Designing a helical minibinder for the phosphocarrier protein HPr

This site on the phosphocarrier protein HPr poses a problem of mixed chemistry. Exposed methionine, isoleucine and leucine side chains lie among polar and charged groups, so a binder has to cover a greasy surface while compensating any polar atoms it takes away from water. Here an 89-residue minibinder is mutated round by round, always starting from the best design so far, the current lead. All structures and binding effects are predicted by computation, and none is measured.

The target sequence: MATIKKELVVKNKQGLHARPAALFVQIANKFDSRITVKRDDEEVNGKSIMGILMLGAEKGSSIIIEADGEDANLAMSELERIIMSEEEL

The starting binder: LEEEFIEIIDAVVALVRSVKKNPPSGNQIKQAKKVLKKTKKLIKKVKKELKKTPPGSPEYDDLEAMLNILKEMAEYLENLIKKLKKALN

The binder meets HPr with its first and third helices. Helix 1 runs from target Arg19 and Ala22 across to Leu53, Met54 and Glu58, while helix 3 lies over target Gln26 and the stretch from Ser48 to Met50. Every mutation is in the binder.

Round 1 changes Arg17 to Val and Met73 to Gln. The arginine forms a salt bridge with target Glu58, and the methionine grazes target Ile49 and Met50. The pair scores below the starting design. Val17 finds no lasting partner, and Gln73 only brushes the hydrophobic patch. Either the lost charge pair or an amide in greasy surroundings could be responsible.

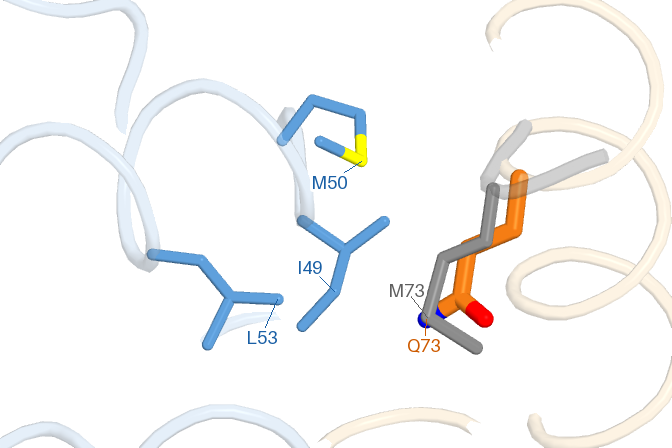
Met73 to Gln beside target Ile49, Met50 and Leu53, with the old side chain gray, the new one orange and target residues blue. Only one of the repeated predictions is pictured each time, with dashes for its possible hydrogen bonds; the text follows the consensus of the predictions, so the two can differ.

Round 2 takes Glu72 to Asp. This helix 3 glutamate nestles against target Ser48, Ile49 and Met50, hydrogen bonding to the serine and to the backbone of Ile49 and Met50. The variant scores below the current lead. Aspartate still reaches target Ser48 and Ile49 but loses Met50, and binder Phe5 comes off target Ala22. Since the charge is unchanged, the likely cause is the shorter reach.

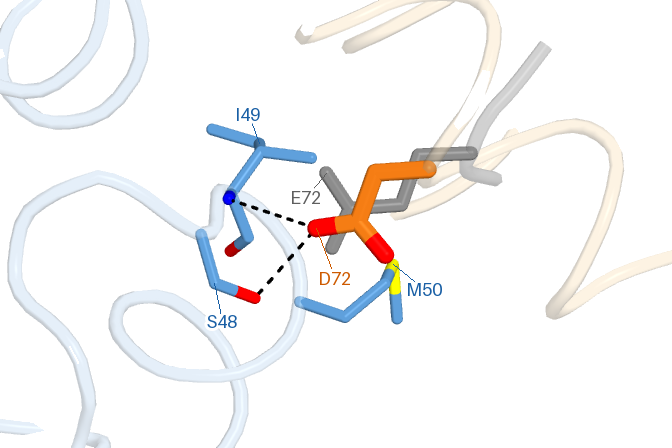
Glu72 to Asp, with target Ser48, Ile49 and Met50.

Round 3 combines Met66 to Tyr with Ile69 to Val, both on helix 3. Met66 skims target Gln26, while Ile69 rests on target Gln26 and Ile49. This design scores below the current lead. Tyr66 now leans on Gln26, and Val69 meets target Val25 and Ile49. Some contacts form elsewhere, but binder Lys20 and Tyr76 both release target Met54, suggesting that gains at one end of the interface are paid for at the other.

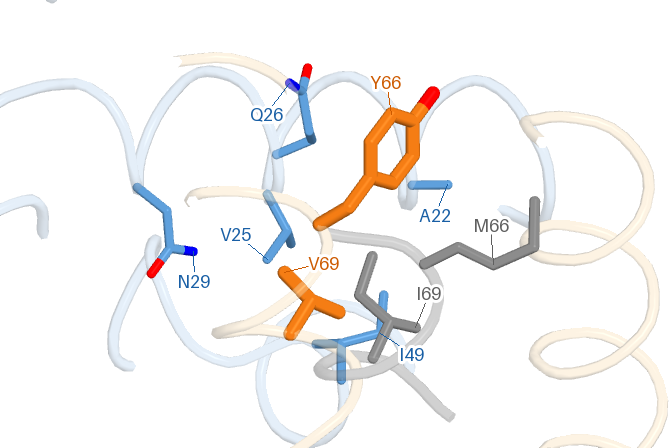
Ile69 to Val and Met66 to Tyr, near target Val25, Gln26 and Ile49.

In round 4 the mutations are Lys20 to Phe and Tyr76 to Met. The lysine hydrogen bonds to the backbone of target Met54, and the tyrosine covers target Met50 and Met54. The result scores below the current lead. Phe20 has no stable contact, Met76 keeps only Met50, and the salt bridge from binder Glu2 to target Arg19 disappears. A phenyl ring cannot replace lysine's hydrogen bond, which may be part of the cost.

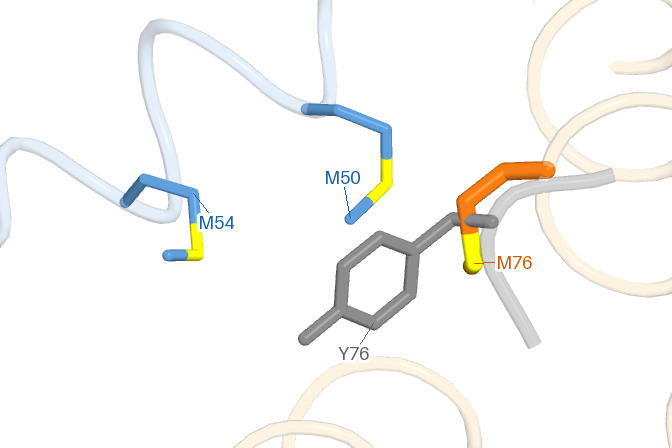
Tyr76 to Met, with target Met50 and Met54.

Round 5 changes Val13 to Thr and Tyr76 to Trp. The valine sits against target Leu53, and the tyrosine against target Met50 and Met54. The variant scores above the starting design and becomes the current lead, carrying both mutations forward. Thr13 contacts target His17 and Trp76 lies on Met50, although a few contacts elsewhere fade. Threonine may suit the polar loop edge, and the broad indole may cover methionine well, but their contributions cannot be separated.

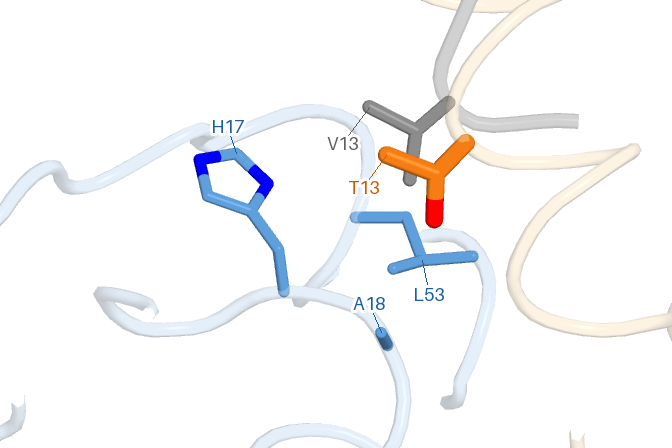
Val13 to Thr, among target His17, Ala18 and Leu53.

Round 6 pairs Val12 to Trp with Glu72 to Tyr. Val12 touches target Met50 and Leu53, and Glu72 holds its hydrogen bonds around target Ser48. The design scores far below the current lead. The binder can no longer be placed reliably, so there are no new contacts to interpret. Crowding by the large rings and loss of the carboxylate are both plausible causes.

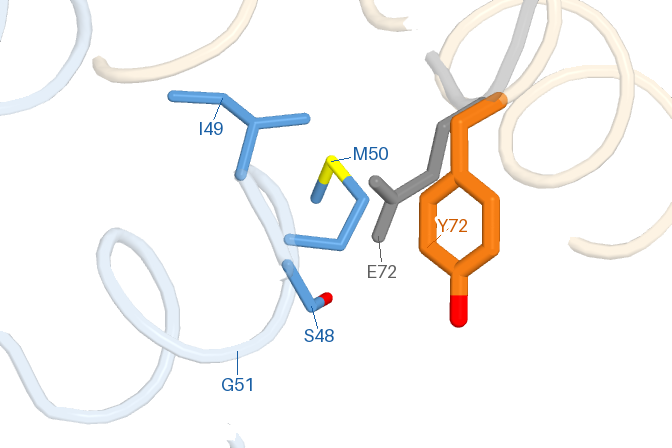
Glu72 to Tyr, laid onto the earlier design's pose beside target Ser48, Ile49, Met50 and Gly51.

Round 7 brings Ile9 to Asp and Met73 to Tyr. Ile9 covers target Ala18 and Ala22, and Met73 now rests on target Ile49. Together they score below the current lead. Asp9 retains only Ala18, while Tyr73 reaches target Ile49 and Met50. Holding a charge against a nonpolar surface probably costs more than any benefit from the ring.

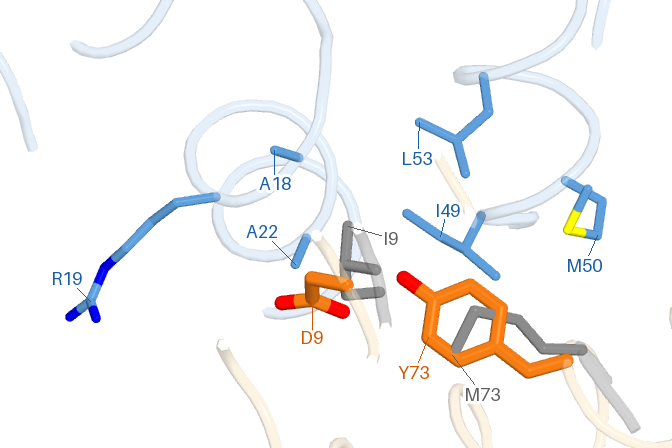
Ile9 to Asp and Met73 to Tyr, with target Ala18, Ala22, Ile49 and Met50.

Round 8 changes Arg17 to Lys and Glu72 to Gln. In the current lead, the arginine engages target His17 as well as Glu58, and the glutamate grips target Ser48 through Met50. The variant scores below that lead. Lys17 merely grazes the histidine. Gln72 bonds to the backbone of target Lys47 and Ile49 but gives up Ser48 and Met50. Glutamine has glutamate's length, so the shift may reflect replacing an acceptor oxygen with a donor group.

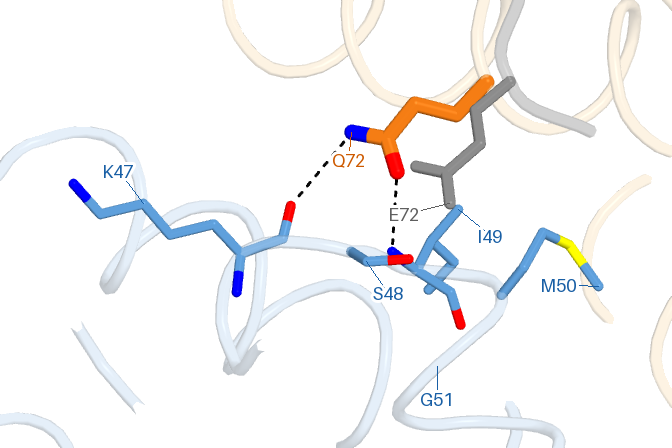
Glu72 to Gln, along target Lys47 through Gly51.

In round 9, Glu2 to Leu accompanies Glu72 to Asn. Glu2 is only just in touch with target Arg19, whereas Glu72 bonds to target Ser48 and the adjoining backbone. This combination scores far below the current lead. Leu2 holds nothing steadily, and Asn72 makes only glancing contact with target Lys47, Ile49 and Met50. Asparagine lacks both the reach and the charge of glutamate, a likely explanation, though the leucine may contribute.

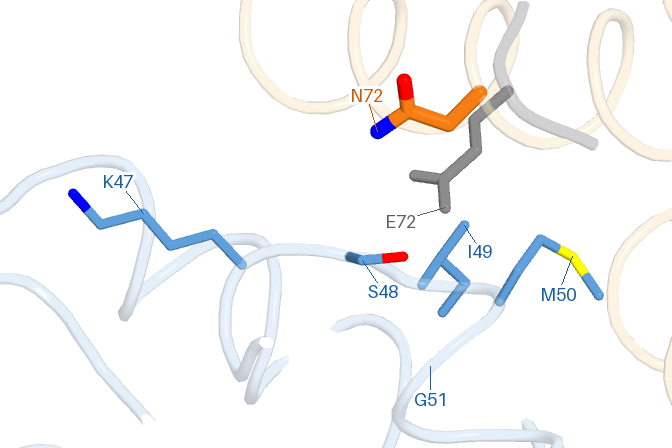
Glu72 to Asn, with target Lys47, Ser48, Ile49 and Met50.

Round 10 introduces Ile6 to Tyr and Glu72 to Ile. Ile6 lies along target Arg19, and Glu72 against target Ser48, Ile49 and Met50. The pair scores far below the current lead. Tyr6 preserves the arginine contact, but Ile72 touches only Ile49. A hydrocarbon side chain accepts no hydrogen bonds, so it probably leaves the target's polar groups screened from water and without partners.

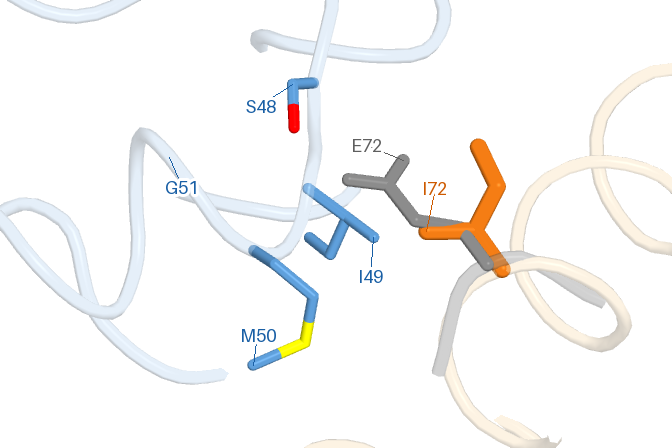
Glu72 to Ile, beside target Ser48 through Gly51.

Round 11 puts Arg17 to Lys together with Glu72 to Asp, altering the partner of target His17 and Glu58 and the partner of target Ser48 through Met50. It scores below the current lead. Lys17 only skims His17, and Asp72 is scarcely in contact with Ile49 and Met50. Both charges are conserved, which suggests that the placement of a charge matters as well as its sign.

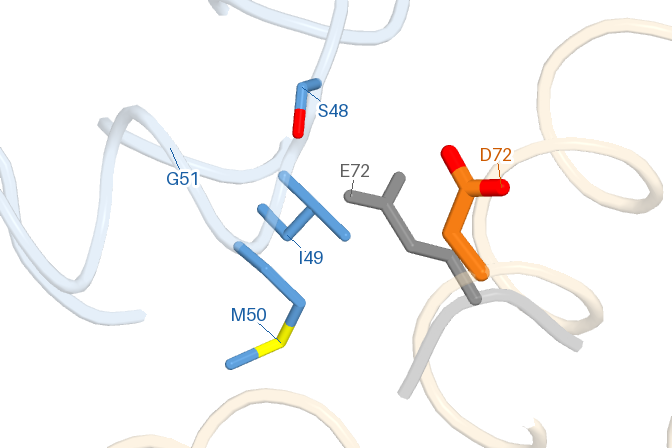
Glu72 to Asp, near target Ser48, Ile49, Met50 and Gly51.

Round 12 makes a single mutation, Ala65 to Ser, where helix 3 lightly meets target Gln26. It scores above the current lead, and Ser65 is carried forward. The serine's contact with Gln26 is just as faint, while binder Ile9 regains target Leu53. A small change in seating is possible, but the local contacts do not explain the gain.

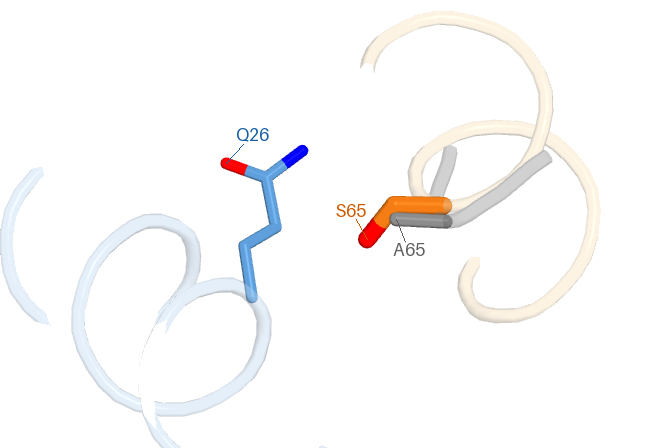
Ala65 to Ser, next to target Gln26.

Round 13 changes Arg17 to Lys and Asp62 to Asn. The arginine bonds to target His17 and Glu58, and the aspartate sits at the fringe of target Gln26 and Lys30. The variant scores about level with the current lead and is not kept. Lys17 loses the histidine but this time holds the salt bridge, and Asn62 still brushes Gln26. Keeping the charge pair with Glu58 may be enough here.

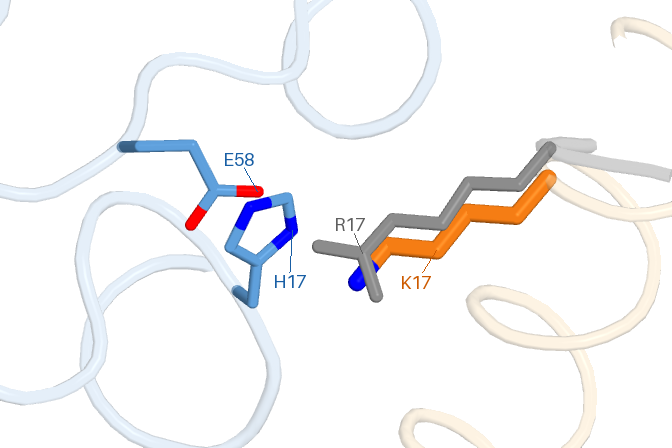
Arg17 to Lys, with target His17 and Glu58.

Round 14 takes Glu72 to Trp on its own, replacing the side chain that bonds to target Ser48 and the backbone of Ile49 and Met50. The design scores far below the current lead, and no trustworthy bound arrangement emerges. Here the loss belongs to position 72 alone. Target Ile49 and Met50 begin a helix, where backbone NH groups are typically exposed and welcome a negative charge. An indole probably neither fits there nor satisfies them.

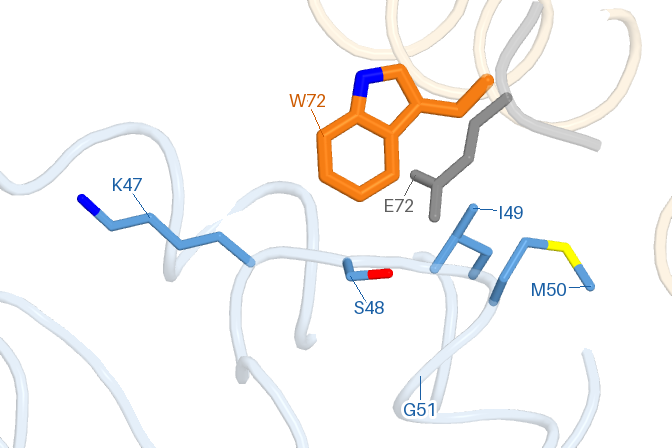
Glu72 to Trp, with target Lys47 through Gly51.

Round 15 combines Phe5 to Tyr with Ile69 to Gln. Phe5 rests on target Ala22, and Ile69 now spans target Val25, Gln26 and Ile49. The outcome is essentially a tie, so the current lead stays. Tyr5 keeps Ala22, and Gln69 keeps Val25 and Ile49. Binder Asp62 gains a salt bridge with target Lys30 and binder Met73 reaches target Met50, while binder Lys20 stops leaning on target Met54. The gains and losses may simply cancel.

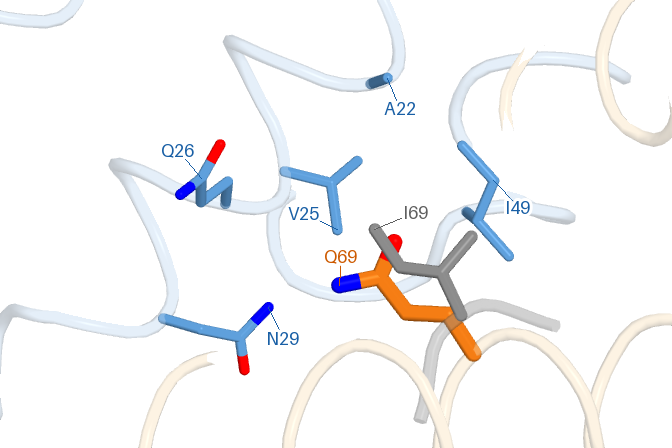
Ile69 to Gln, among target Ala22, Val25, Gln26 and Ile49.

Round 16 changes Phe5 to His and Ile69 to Met, again replacing the ring on target Ala22 and the branched side chain on target Val25, Gln26 and Ile49. This pair scores above the current lead, and both mutations are kept. His5 only grazes Ala22, while Met69 lies against Val25 and Ile49. Binder Asp62 gains a hydrogen bond to target Gln26, and binder Met73 and Lys20 change contacts as in the previous round. A flexible, nonpolar methionine may let helix 3 settle more comfortably, but neither mutation is tested alone.

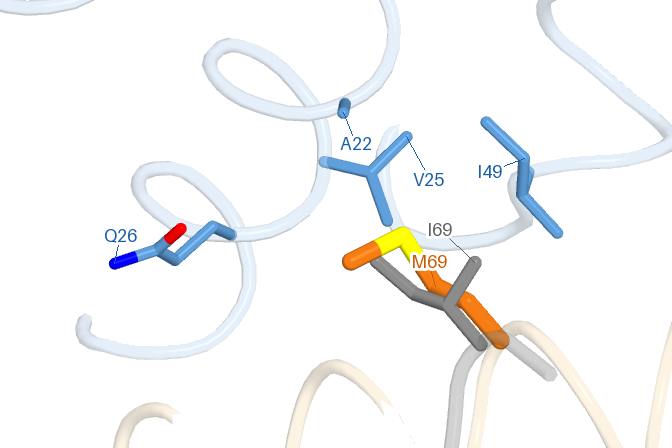
Ile69 to Met, with target Ala22, Val25, Gln26 and Ile49.

In round 17 the mutations are Arg17 to Lys and the binder's own Lys30 to Arg. Arg17 pairs with target His17 and Glu58, while position 30, on helix 2, has no regular contact with HPr. The variant scores on a par with the current lead, which is retained. Lys17 again keeps the Glu58 salt bridge and Arg30 remains unengaged, consistent with the histidine bond being dispensable.

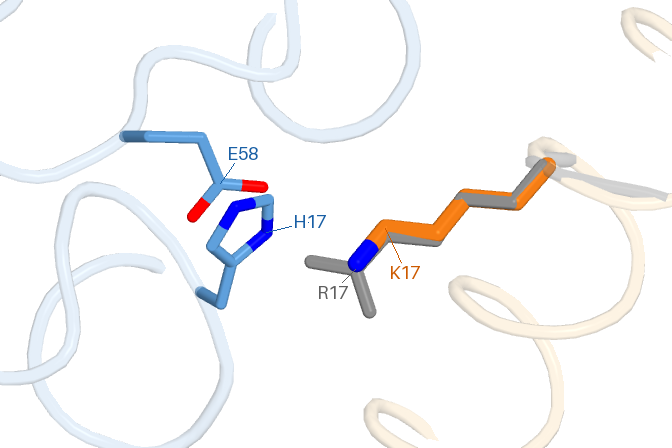
Arg17 to Lys, beside target His17 and Glu58.

Round 18 changes Ile8 to Val on helix 1 and Lys86 to Gly on helix 3. Neither original residue makes lasting contact with the target. The design scores about the same as the current lead and is not adopted. The new residues also stay out of the interface, which probably explains the indifference.

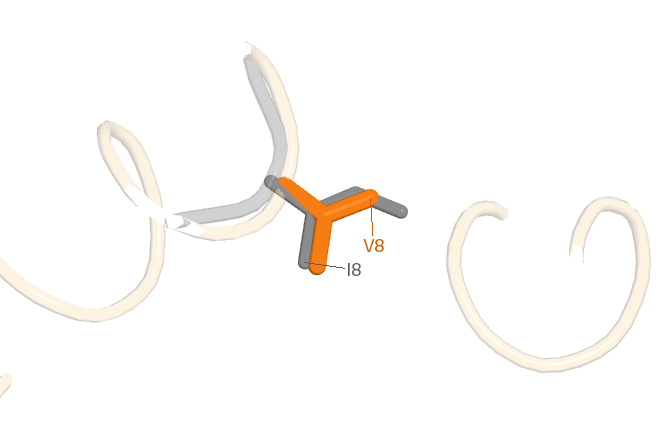
Ile8 to Val, with no target residue close enough to be drawn.

The best design overall is the one from round 16, carrying Phe5 to His, Val13 to Thr, Ala65 to Ser, Ile69 to Met and Tyr76 to Trp. It scores far above the starting design, and its interface is predicted with confidence.

The final binder: LEEEHIEIIDAVTALVRSVKKNPPSGNQIKQAKKVLKKTKKLIKKVKKELKKTPPGSPEYDDLESMLNMLKEMAEWLENLIKKLKKALN

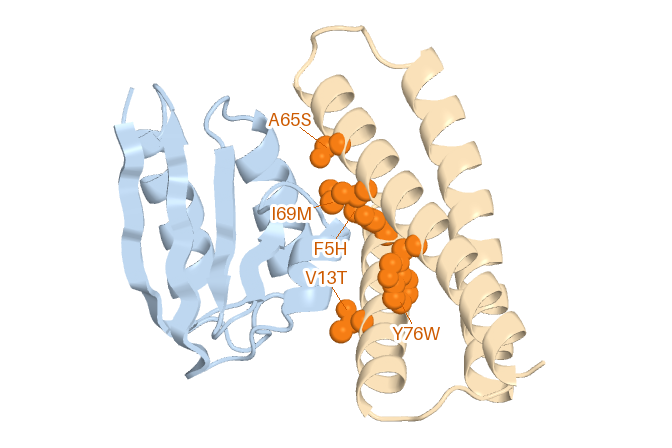
The whole final complex, with HPr pale blue, the binder pale orange and side chains that differ from the start as orange spheres.

What the predictions favor most clearly is a glutamate at binder position 72, with the length and charge to engage target Ser48 and the backbone of Ile49 and Met50. Every design that replaces it scores lower, plainly so with Asp or Gln and far lower with Asn, Ile, Tyr or Trp, although only Asp and Trp are tested alone.

Around that anchor, the predictions favor nonpolar cover. Binder Ile6, Ile9, Val12 and Val16 track across target Ala18, Ala22, Met50, Leu53 and Met54, while binder Met69, Met73 and Trp76 cover target Val25, Ile49 and Met50. At the rim, the modelled charges are complementary: binder Glu2 and Glu3 face target Arg19, binder Asp62 faces target Lys30, and binder Arg17 faces target Glu58, with lysine serving about as well when it keeps that salt bridge. Binder Lys20 adds a hydrogen bond to the backbone of target Met54. Serine is preferred to alanine at binder position 65 for unclear reasons, and Thr13 with Trp76, like His5 with Met69, is supported only as a pair.

The predictions argue above all against shortening, neutralizing or enlarging binder Glu72. More tentatively, since these mutations come with others, they disfavor a negative charge at binder position 9, a bulky ring at 12, and nonpolar replacements at 17 and 20.